# Shaping a nanobody against ribosomal protein L11 methyltransferase

The target is ribosomal protein L11 methyltransferase from Gammaproteobacteria, and the sequence used may be a single domain of it. The binding site spans a helical stretch, neighbouring strands and nearby loops.

Target sequence: MVANILAGPLRELAPIISTLPRQGGHLGLSGVLATQADSVAQAYQEQFTLDPVAEKEEWCRITGVKK

Starting nanobody: QVQLQESGGGLVMTGGSLRLSCAVSGRTDSVAIAAWFRQAPGKEREFVSGMNLDNGETYSADSVKDRFTISRDKTKNTVYLQMNSLKPEDTAVYYCAAVDPLGATEFGTLVISLYWGQGTQVTVSS

Here is the predicted structure of the unmutated complex.
Amino acid sequence: MVANILAGPLRELAPIISTLPRQGGHLGLSGVLATQADSVAQAYQEQFTLDPVAEKEEWCRITGVKK
Amino acid sequence: QVQLQESGGGLVMTGGSLRLSCAVSGRTDSVAIAAWFRQAPGKEREFVSGMNLDNGETYSADSVKDRFTISRDKTKNTVYLQMNSLKPEDTAVYYCAAVDPLGATEFGTLVISLYWGQGTQVTVSS
């Protein structure tokens, strides 16, 4: 079963992805299923001040600012 | 668009070595992270090793960090995974992945796209 290929990799790559923005830089993660948004966001909350998750239909966008 | 093509998989004995290659083509200058994932039958795809292509820093899963090394050749736009001391548990399809931060947005927001290759089979026999 393939639930959401993007959410798993985004969680596992978070340590590396978090190194890309500079302090004060912005992050945008798109294409995340709304049902998996919290788990993906948790992977980035240590390095980013995250905005409330924005949903559209079954998908969401996770945004924030690098600390 | 970014295209990825893995090669170098095959059958190898326990304790052996293989080097996987991932040729990156298309908008290669936009790729910020290259990584290897693997998927064994009946299991979820799991992270193996990754590299920040900007500064060269590497990251590896604990299960492989002393046996596998990710590297790259900038002139060939190719990323490698050197796998040493292979075990039957390493048997899987290995996938190359690329993270492409799409172009600049308001205030330099980084919008992530993730691309995958087709995979290459690694089989480690005892």

Numbering runs sequentially along each chain, without an antibody scheme. All structures and outcomes are computed rather than measured, with shifts in binding reflecting how a prediction rates each variant's interface. Each step changes the working design, meaning the best binder so far, and is compared with it.

## Leucine 114 to lysine

Q: Binder Leu114, in the CDR3 loop, rests against target Leu6 and Pro9. What happens with lysine there?

A: The variant is predicted to bind more weakly and is set aside. It has no reliable pose, perhaps because a charge suits this nonpolar patch poorly.

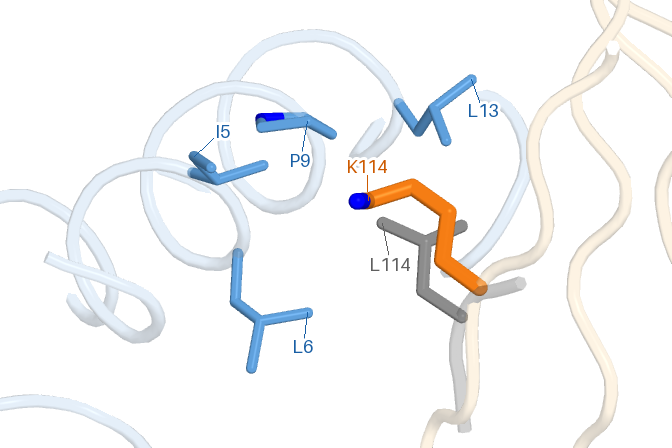
Leucine 114 to lysine, with the old side chain gray, the new one orange, and target Ile5, Leu6, Pro9 and Leu13 blue. In every panel, a dashed line is a polar contact in that particular model; only those that persist from model to model count as bonds in the text.

## Threonine 109 to isoleucine

Q: Thr109 in CDR3 lies against target His26. How does isoleucine compare?

A: It ranks about the same, so threonine stays. Isoleucine meets target Thr63 instead, apparently an even trade.

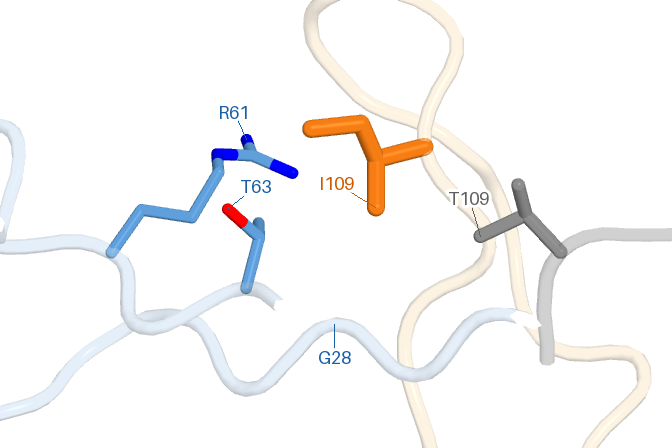
Threonine 109 to isoleucine near target Gly28, Arg61 and Thr63, with the old binder overlaid on the new pose.

## Glycine 108 to arginine

Q: Gly108 in CDR3 grazes target His26. What does arginine do?

A: Predicted affinity hardly moves, and glycine is retained. Arginine also just brushes His26, so its charge probably finds no partner.

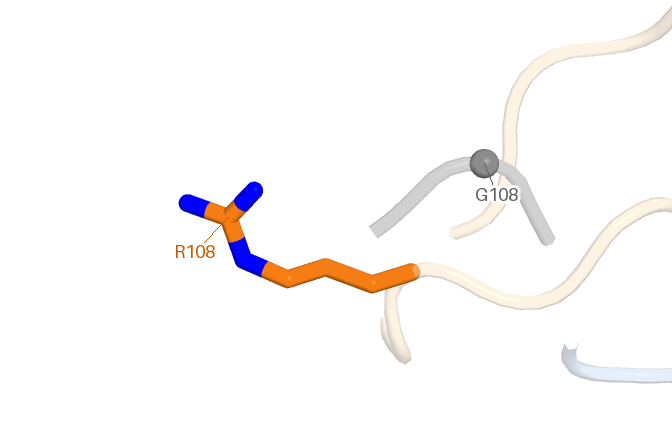
Glycine 108 to arginine, with the old binder overlaid on the new pose.

## Phenylalanine 107 to valine

Q: Phe107 in CDR3 only skims target His26. Does shrinking it to valine matter?

A: The change is predicted to be tolerated but is not adopted. Valine has no lasting target contact, suggesting that the ring adds little here.

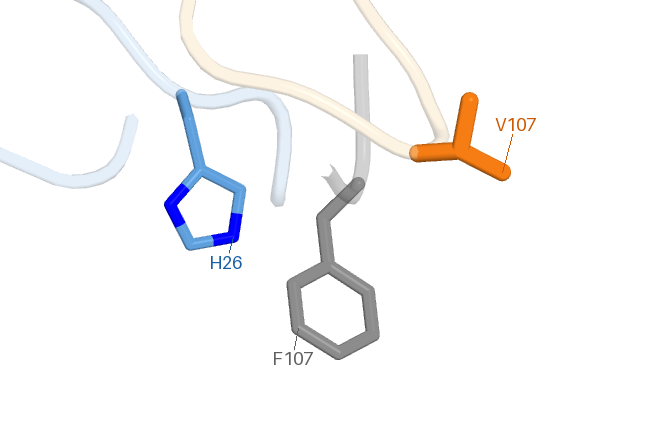
Phenylalanine 107 to valine beside target His26.

## Leucine 110 to glycine

Q: Leu110 in CDR3 nestles against target Leu20, Pro21 and Leu27, and its backbone hydrogen-bonds to those of His26 and Gly28. What follows a change to glycine?

A: The ranking is essentially unchanged, and leucine stays. The pose shifts, leaving Gly110 grazing target Ser30, while binder Ile112 loses its backbone bond to target Gly28 and binder Leu114 leaves target Leu6. The contacts do not explain why these losses cost so little.

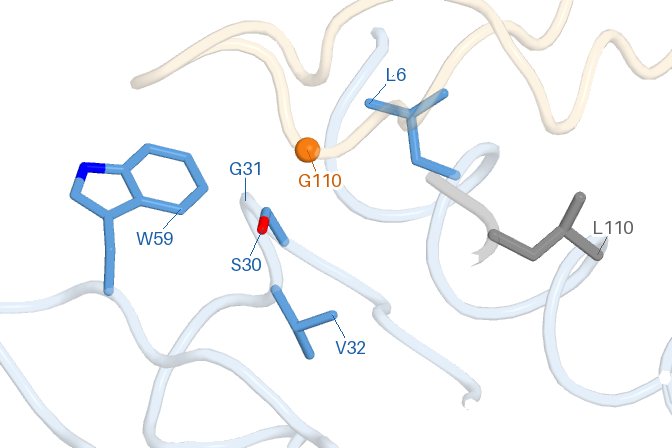
Leucine 110 to glycine near target Leu6, Ser30 and Trp59, with the old binder overlaid on the new pose.

## Phenylalanine 107 to isoleucine

Q: How does isoleucine fare in place of binder Phe107, which lightly touches target His26?

A: It ranks level with the working design, which stands. The same faint contact remains, so shape seems unimportant here.

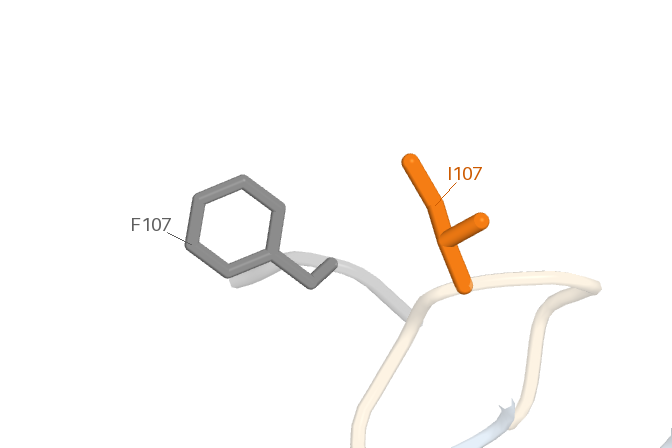
Phenylalanine 107 to isoleucine, with the old binder overlaid on the new pose.

## Phenylalanine 107 to leucine

Q: What if leucine replaces binder Phe107 at the fringe of target His26?

A: Predicted binding is similar, and leucine is not kept. It too barely reaches His26, probably too peripheral a contact to matter.

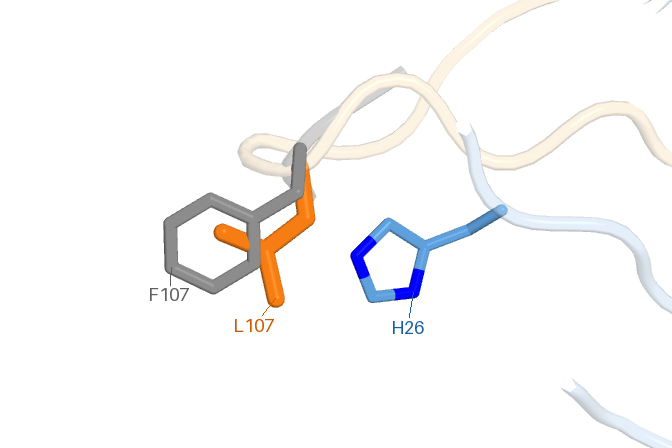
Phenylalanine 107 to leucine beside target His26.

## Proline 101 to valine, phenylalanine 107 to tyrosine, tyrosine 115 to leucine

Q: In CDR3, Pro101 and Tyr115 have no stable target contact, and Phe107 brushes target His26. What do these changes do together?

A: Predicted affinity increases, and all three enter the working design. Their own contacts are much as before, but binder Val99 now meets target Ile17. The loop may settle differently, though no single change can take the credit.

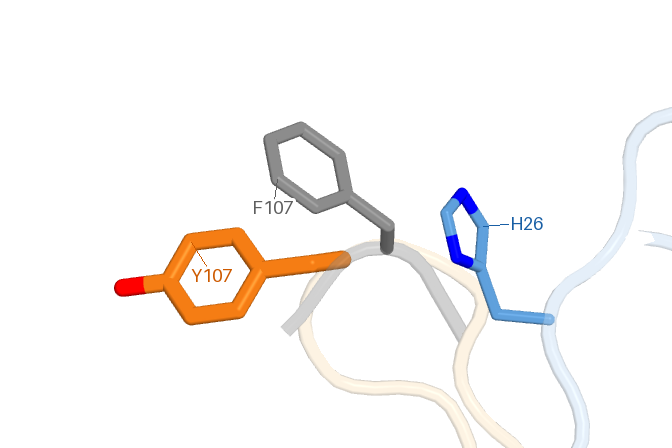
Phenylalanine 107 to tyrosine beside target His26.

## Alanine 35 to arginine

Q: Ala35 in CDR1 just reaches target Leu13. What is the effect of arginine?

A: The variant ranks far lower and is discarded. No dependable pose emerges, and a long, charged side chain plausibly crowds the target's nonpolar helix face.

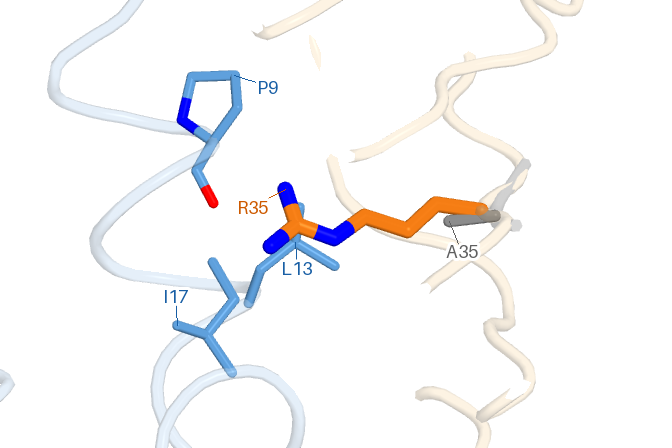
Alanine 35 to arginine, placed on the earlier pose near target Pro9, Leu13 and Ile17.

## Tyrosine 107 to aspartate

Q: Binder Tyr107 makes glancing contact with target His26. How does aspartate compare?

A: Predicted affinity holds steady, and tyrosine stays. Aspartate grazes His26 too, which suggests that the earlier joint gain does not depend on the tyrosine ring.

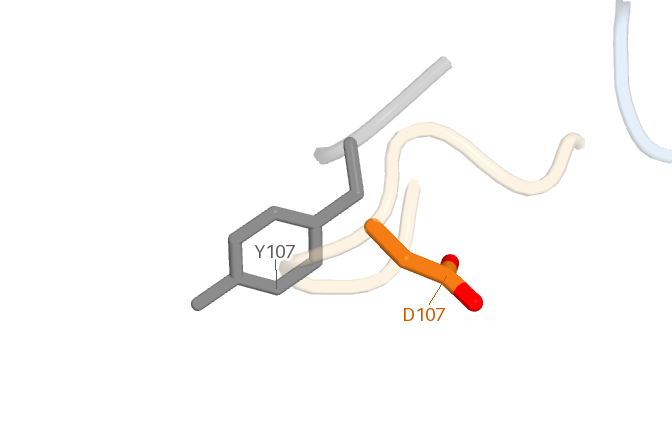
Tyrosine 107 to aspartate in close-up.

## Leucine 114 to valine

Q: Binder Leu114 now sits against target Leu6 and Leu13. What does valine do there?

A: Predicted affinity decreases, so leucine remains. Valine keeps Leu6 but loses Leu13. Taken with the lysine result, this suggests a need for both reach and nonpolar character.

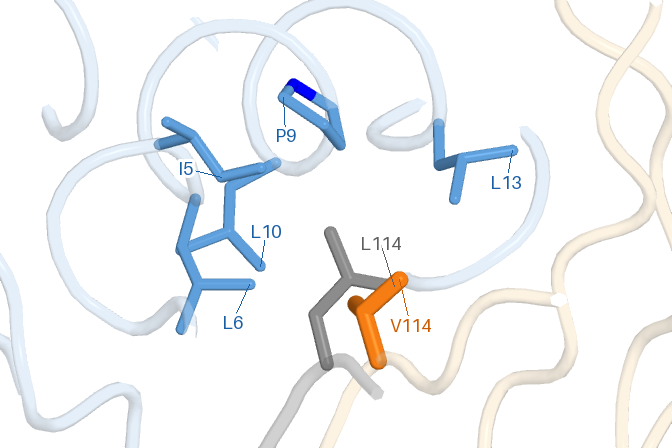
Leucine 114 to valine among target Leu6, Pro9, Leu10 and Leu13.

## Valine 111 to leucine, isoleucine 112 to phenylalanine, leucine 115 to tyrosine

Q: In CDR3, Val111 contacts target Arg61, while Ile112 touches target Leu29 and pairs with the backbone of Gly28 and Ser30. Binder Leu115 has no steady partner. How does this combination fare?

A: It is predicted to be damaging and is dropped. Leu111 meets target Gly28, and Phe112 reaches target Ile17, Leu20 and Leu27 without the backbone pairing. Binder Val99 and Leu110 lose target Ile17 and Leu20, respectively. The ring may displace its neighbours, but its effect is not isolated.

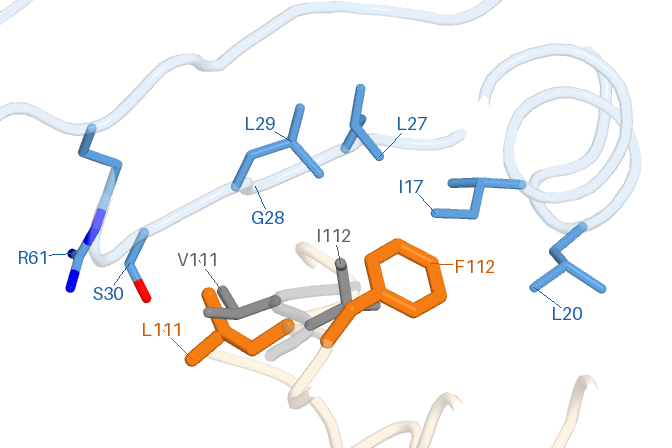
Isoleucine 112 to phenylalanine and valine 111 to leucine near target Ile17, Leu20, Leu27, Gly28 and Arg61.

## Valine 99 to arginine, glycine 108 to aspartate, isoleucine 112 to valine

Q: In CDR3, Val99 touches target Ile17, Gly108 skims target His26, and Ile112 lies along target Gly28 to Ser30. What comes of changing them together?

A: The variant ranks lower, leaving the working design in place. It cannot be positioned with confidence. Arginine beside nonpolar Ile17 is a possible cause, though any of the changes could contribute.

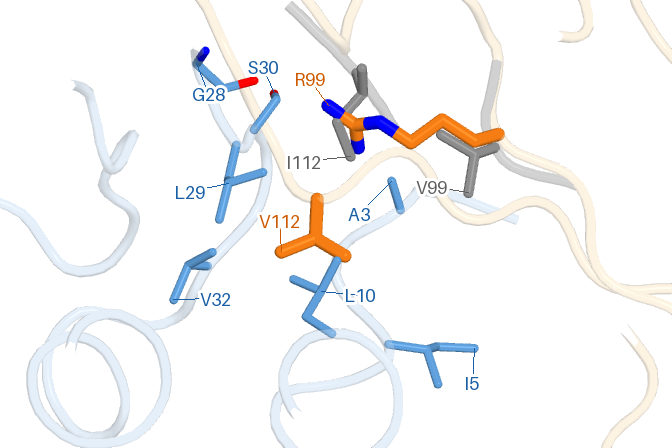
Isoleucine 112 to valine and valine 99 to arginine, placed on the earlier pose near target Ile5, Gly28, Leu29 and Ser30.

## Glycine 50 to lysine

Q: Gly50 in CDR2 has only slight contact with target Ile16. What happens with lysine?

A: The variant is predicted to bind much more weakly and is rejected. Its pose is uncertain, but there may be no room for a long side chain against the helix.

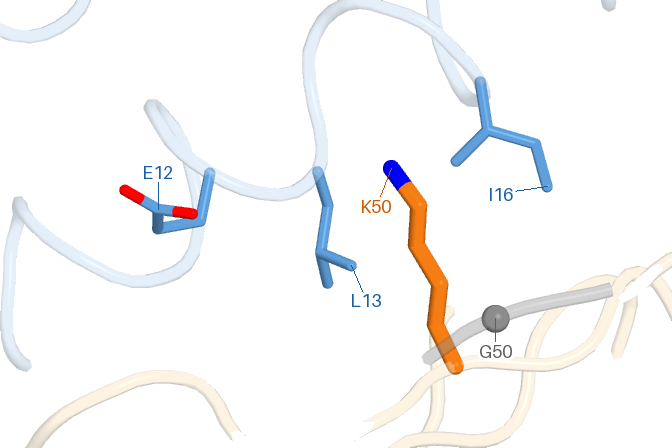
Glycine 50 to lysine near target Glu12, Leu13 and Ile16.

## Isoleucine 112 to histidine

Q: Binder Ile112 leans on target Leu29 and shares backbone hydrogen bonds with Gly28 and Ser30. What does histidine do?

A: The change is predicted to be advantageous and is carried forward. The pose shifts, and His112 only brushes target Ile5 and Ser30. Binder Tyr59 gains target Pro15, while binder Tyr107 hydrogen-bonds to target Arg61 and rests on Thr63. Binder Val99, Thr109 and Leu110 lose their packing against target Ile17, His26 and Leu20, respectively. The benefit probably comes from the rearrangement more than from histidine's own contacts.

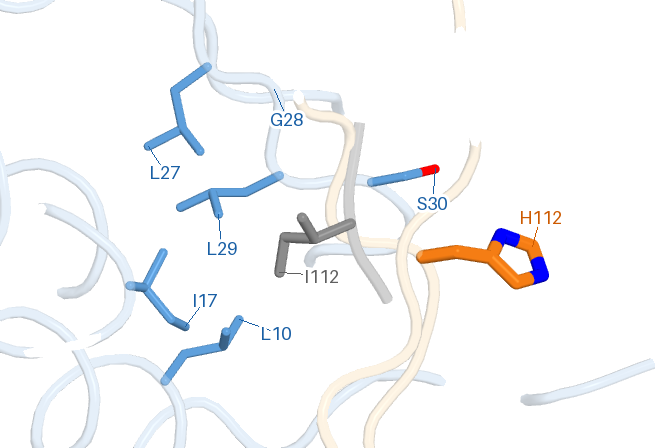
Isoleucine 112 to histidine near target Ile17, Gly28, Leu29 and Ser30.

## Asparagine 52 to tyrosine, threonine 109 to tryptophan, valine 111 to leucine

Q: Asn52 in CDR2 hydrogen-bonds to target Thr19. Binder Thr109 now pairs with the target backbone at His26 and Gly28, and binder Val111 does so at Gly28 and Ser30 while touching Leu29. How do these larger replacements fare?

A: Predicted affinity decreases sharply, and none is kept. No trustworthy pose results. Lost hydrogen bonds or crowding could be responsible, but the changes cannot be separated.

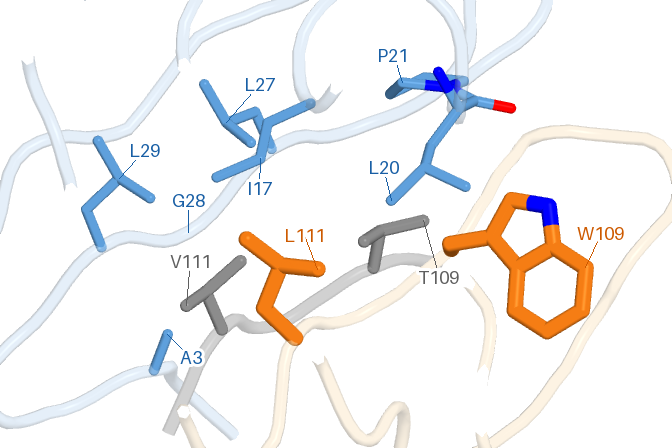
Valine 111 to leucine and threonine 109 to tryptophan near target Ile17, Leu20, Leu27, Gly28 and Leu29.

## Glycine 50 to leucine

Q: Binder Gly50 still grazes target Ile16. What is the effect of nonpolar leucine?

A: It is predicted to be severely damaging, so glycine stays. Again the pose is unresolved. Since lysine and leucine both fare badly, size is a likelier problem than charge.

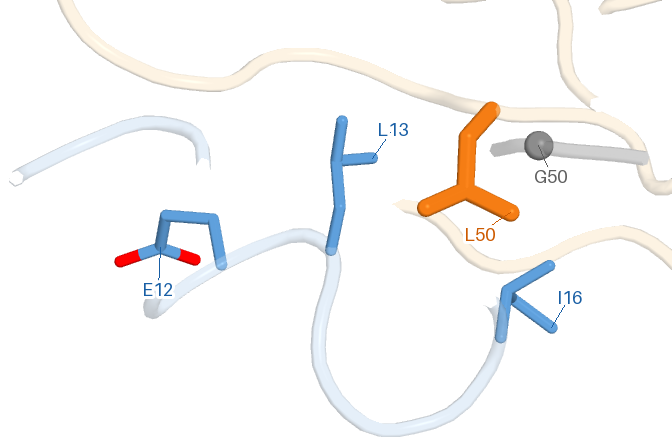
Glycine 50 to leucine near target Glu12, Leu13 and Ile16.

## Valine 111 to proline

Q: Binder Val111 touches target Leu29 and bonds to the backbone of Gly28 and Ser30. What follows a change to proline?

A: The variant is predicted to bind more tightly and becomes the working design. Proline, which lacks a backbone NH, gives up those bonds and settles against target Ile17, Leu27 and Leu29. Binder Tyr107 gains a backbone bond to target Gly28, and binder Leu114 reaches target Ile5. Binder Ala32 loses target Leu20, and binder Phe37 and Trp116 lose target Pro9. Nonpolar packing and a stiffer loop may outweigh the losses.

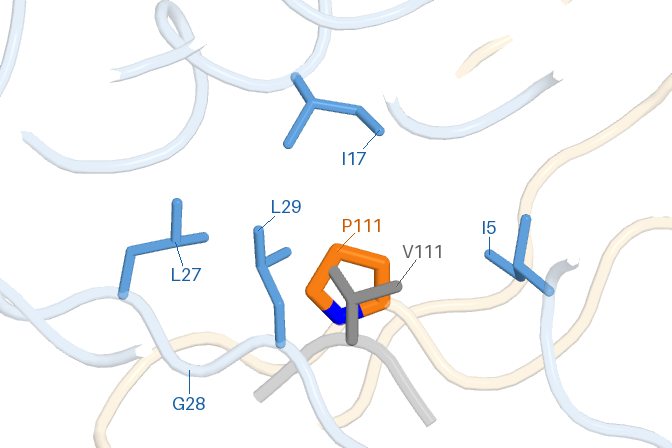
Valine 111 to proline among target Ile5, Ile17, Leu27, Gly28 and Leu29.

## The resulting design

The best design overall ranks far higher than the start, and its interface is predicted with confidence. It carries proline 101 to valine, phenylalanine 107 to tyrosine, valine 111 to proline, isoleucine 112 to histidine and tyrosine 115 to leucine.

Final sequence: QVQLQESGGGLVMTGGSLRLSCAVSGRTDSVAIAAWFRQAPGKEREFVSGMNLDNGETYSADSVKDRFTISRDKTKNTVYLQMNSLKPEDTAVYYCAAVDVLGATEYGTLPHSLLWGQGTQVTVSS

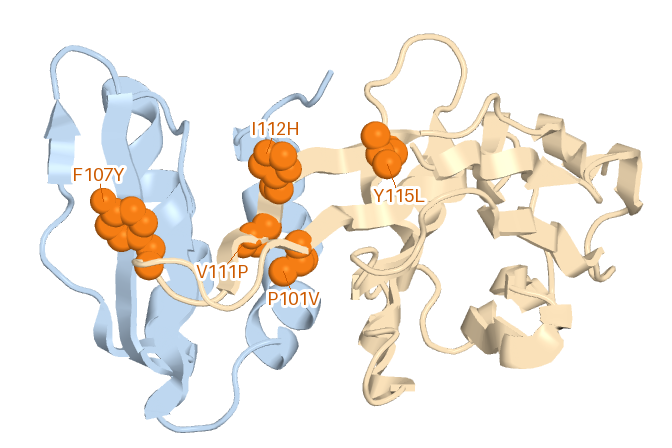
The whole final complex, with the target pale blue, the binder pale orange and side chains that differ from the start as orange spheres.

## What this target wants from a binder

The predictions favor nonpolar and aromatic cover for the target helix from Glu12 to Leu20, supplied by binder Ile33, Phe37, Phe47 and Tyr59. Binder Asn52 adds hydrogen bonds to target Thr19. These roles rest on modelled contacts, since none of these residues is changed alone.

Along the target strand, they favor backbone pairing through binder Tyr107 and Thr109, with the tyrosine also reaching target Arg61 and Thr63. Binder position 111 does best with a compact proline against target Ile17, Leu27 and Leu29, in the pose that accompanies histidine at binder position 112. Binder position 114 prefers a nonpolar side chain with leucine's reach.

The predictions argue against bulk at binder Gly50, arginine at Ala35, and lysine or valine at Leu114. Faint contact alone is a poor guide to free space: binder positions 107 and 108 accept substitutions in the earlier pose, whereas the small residues facing the helix probably need to stay small.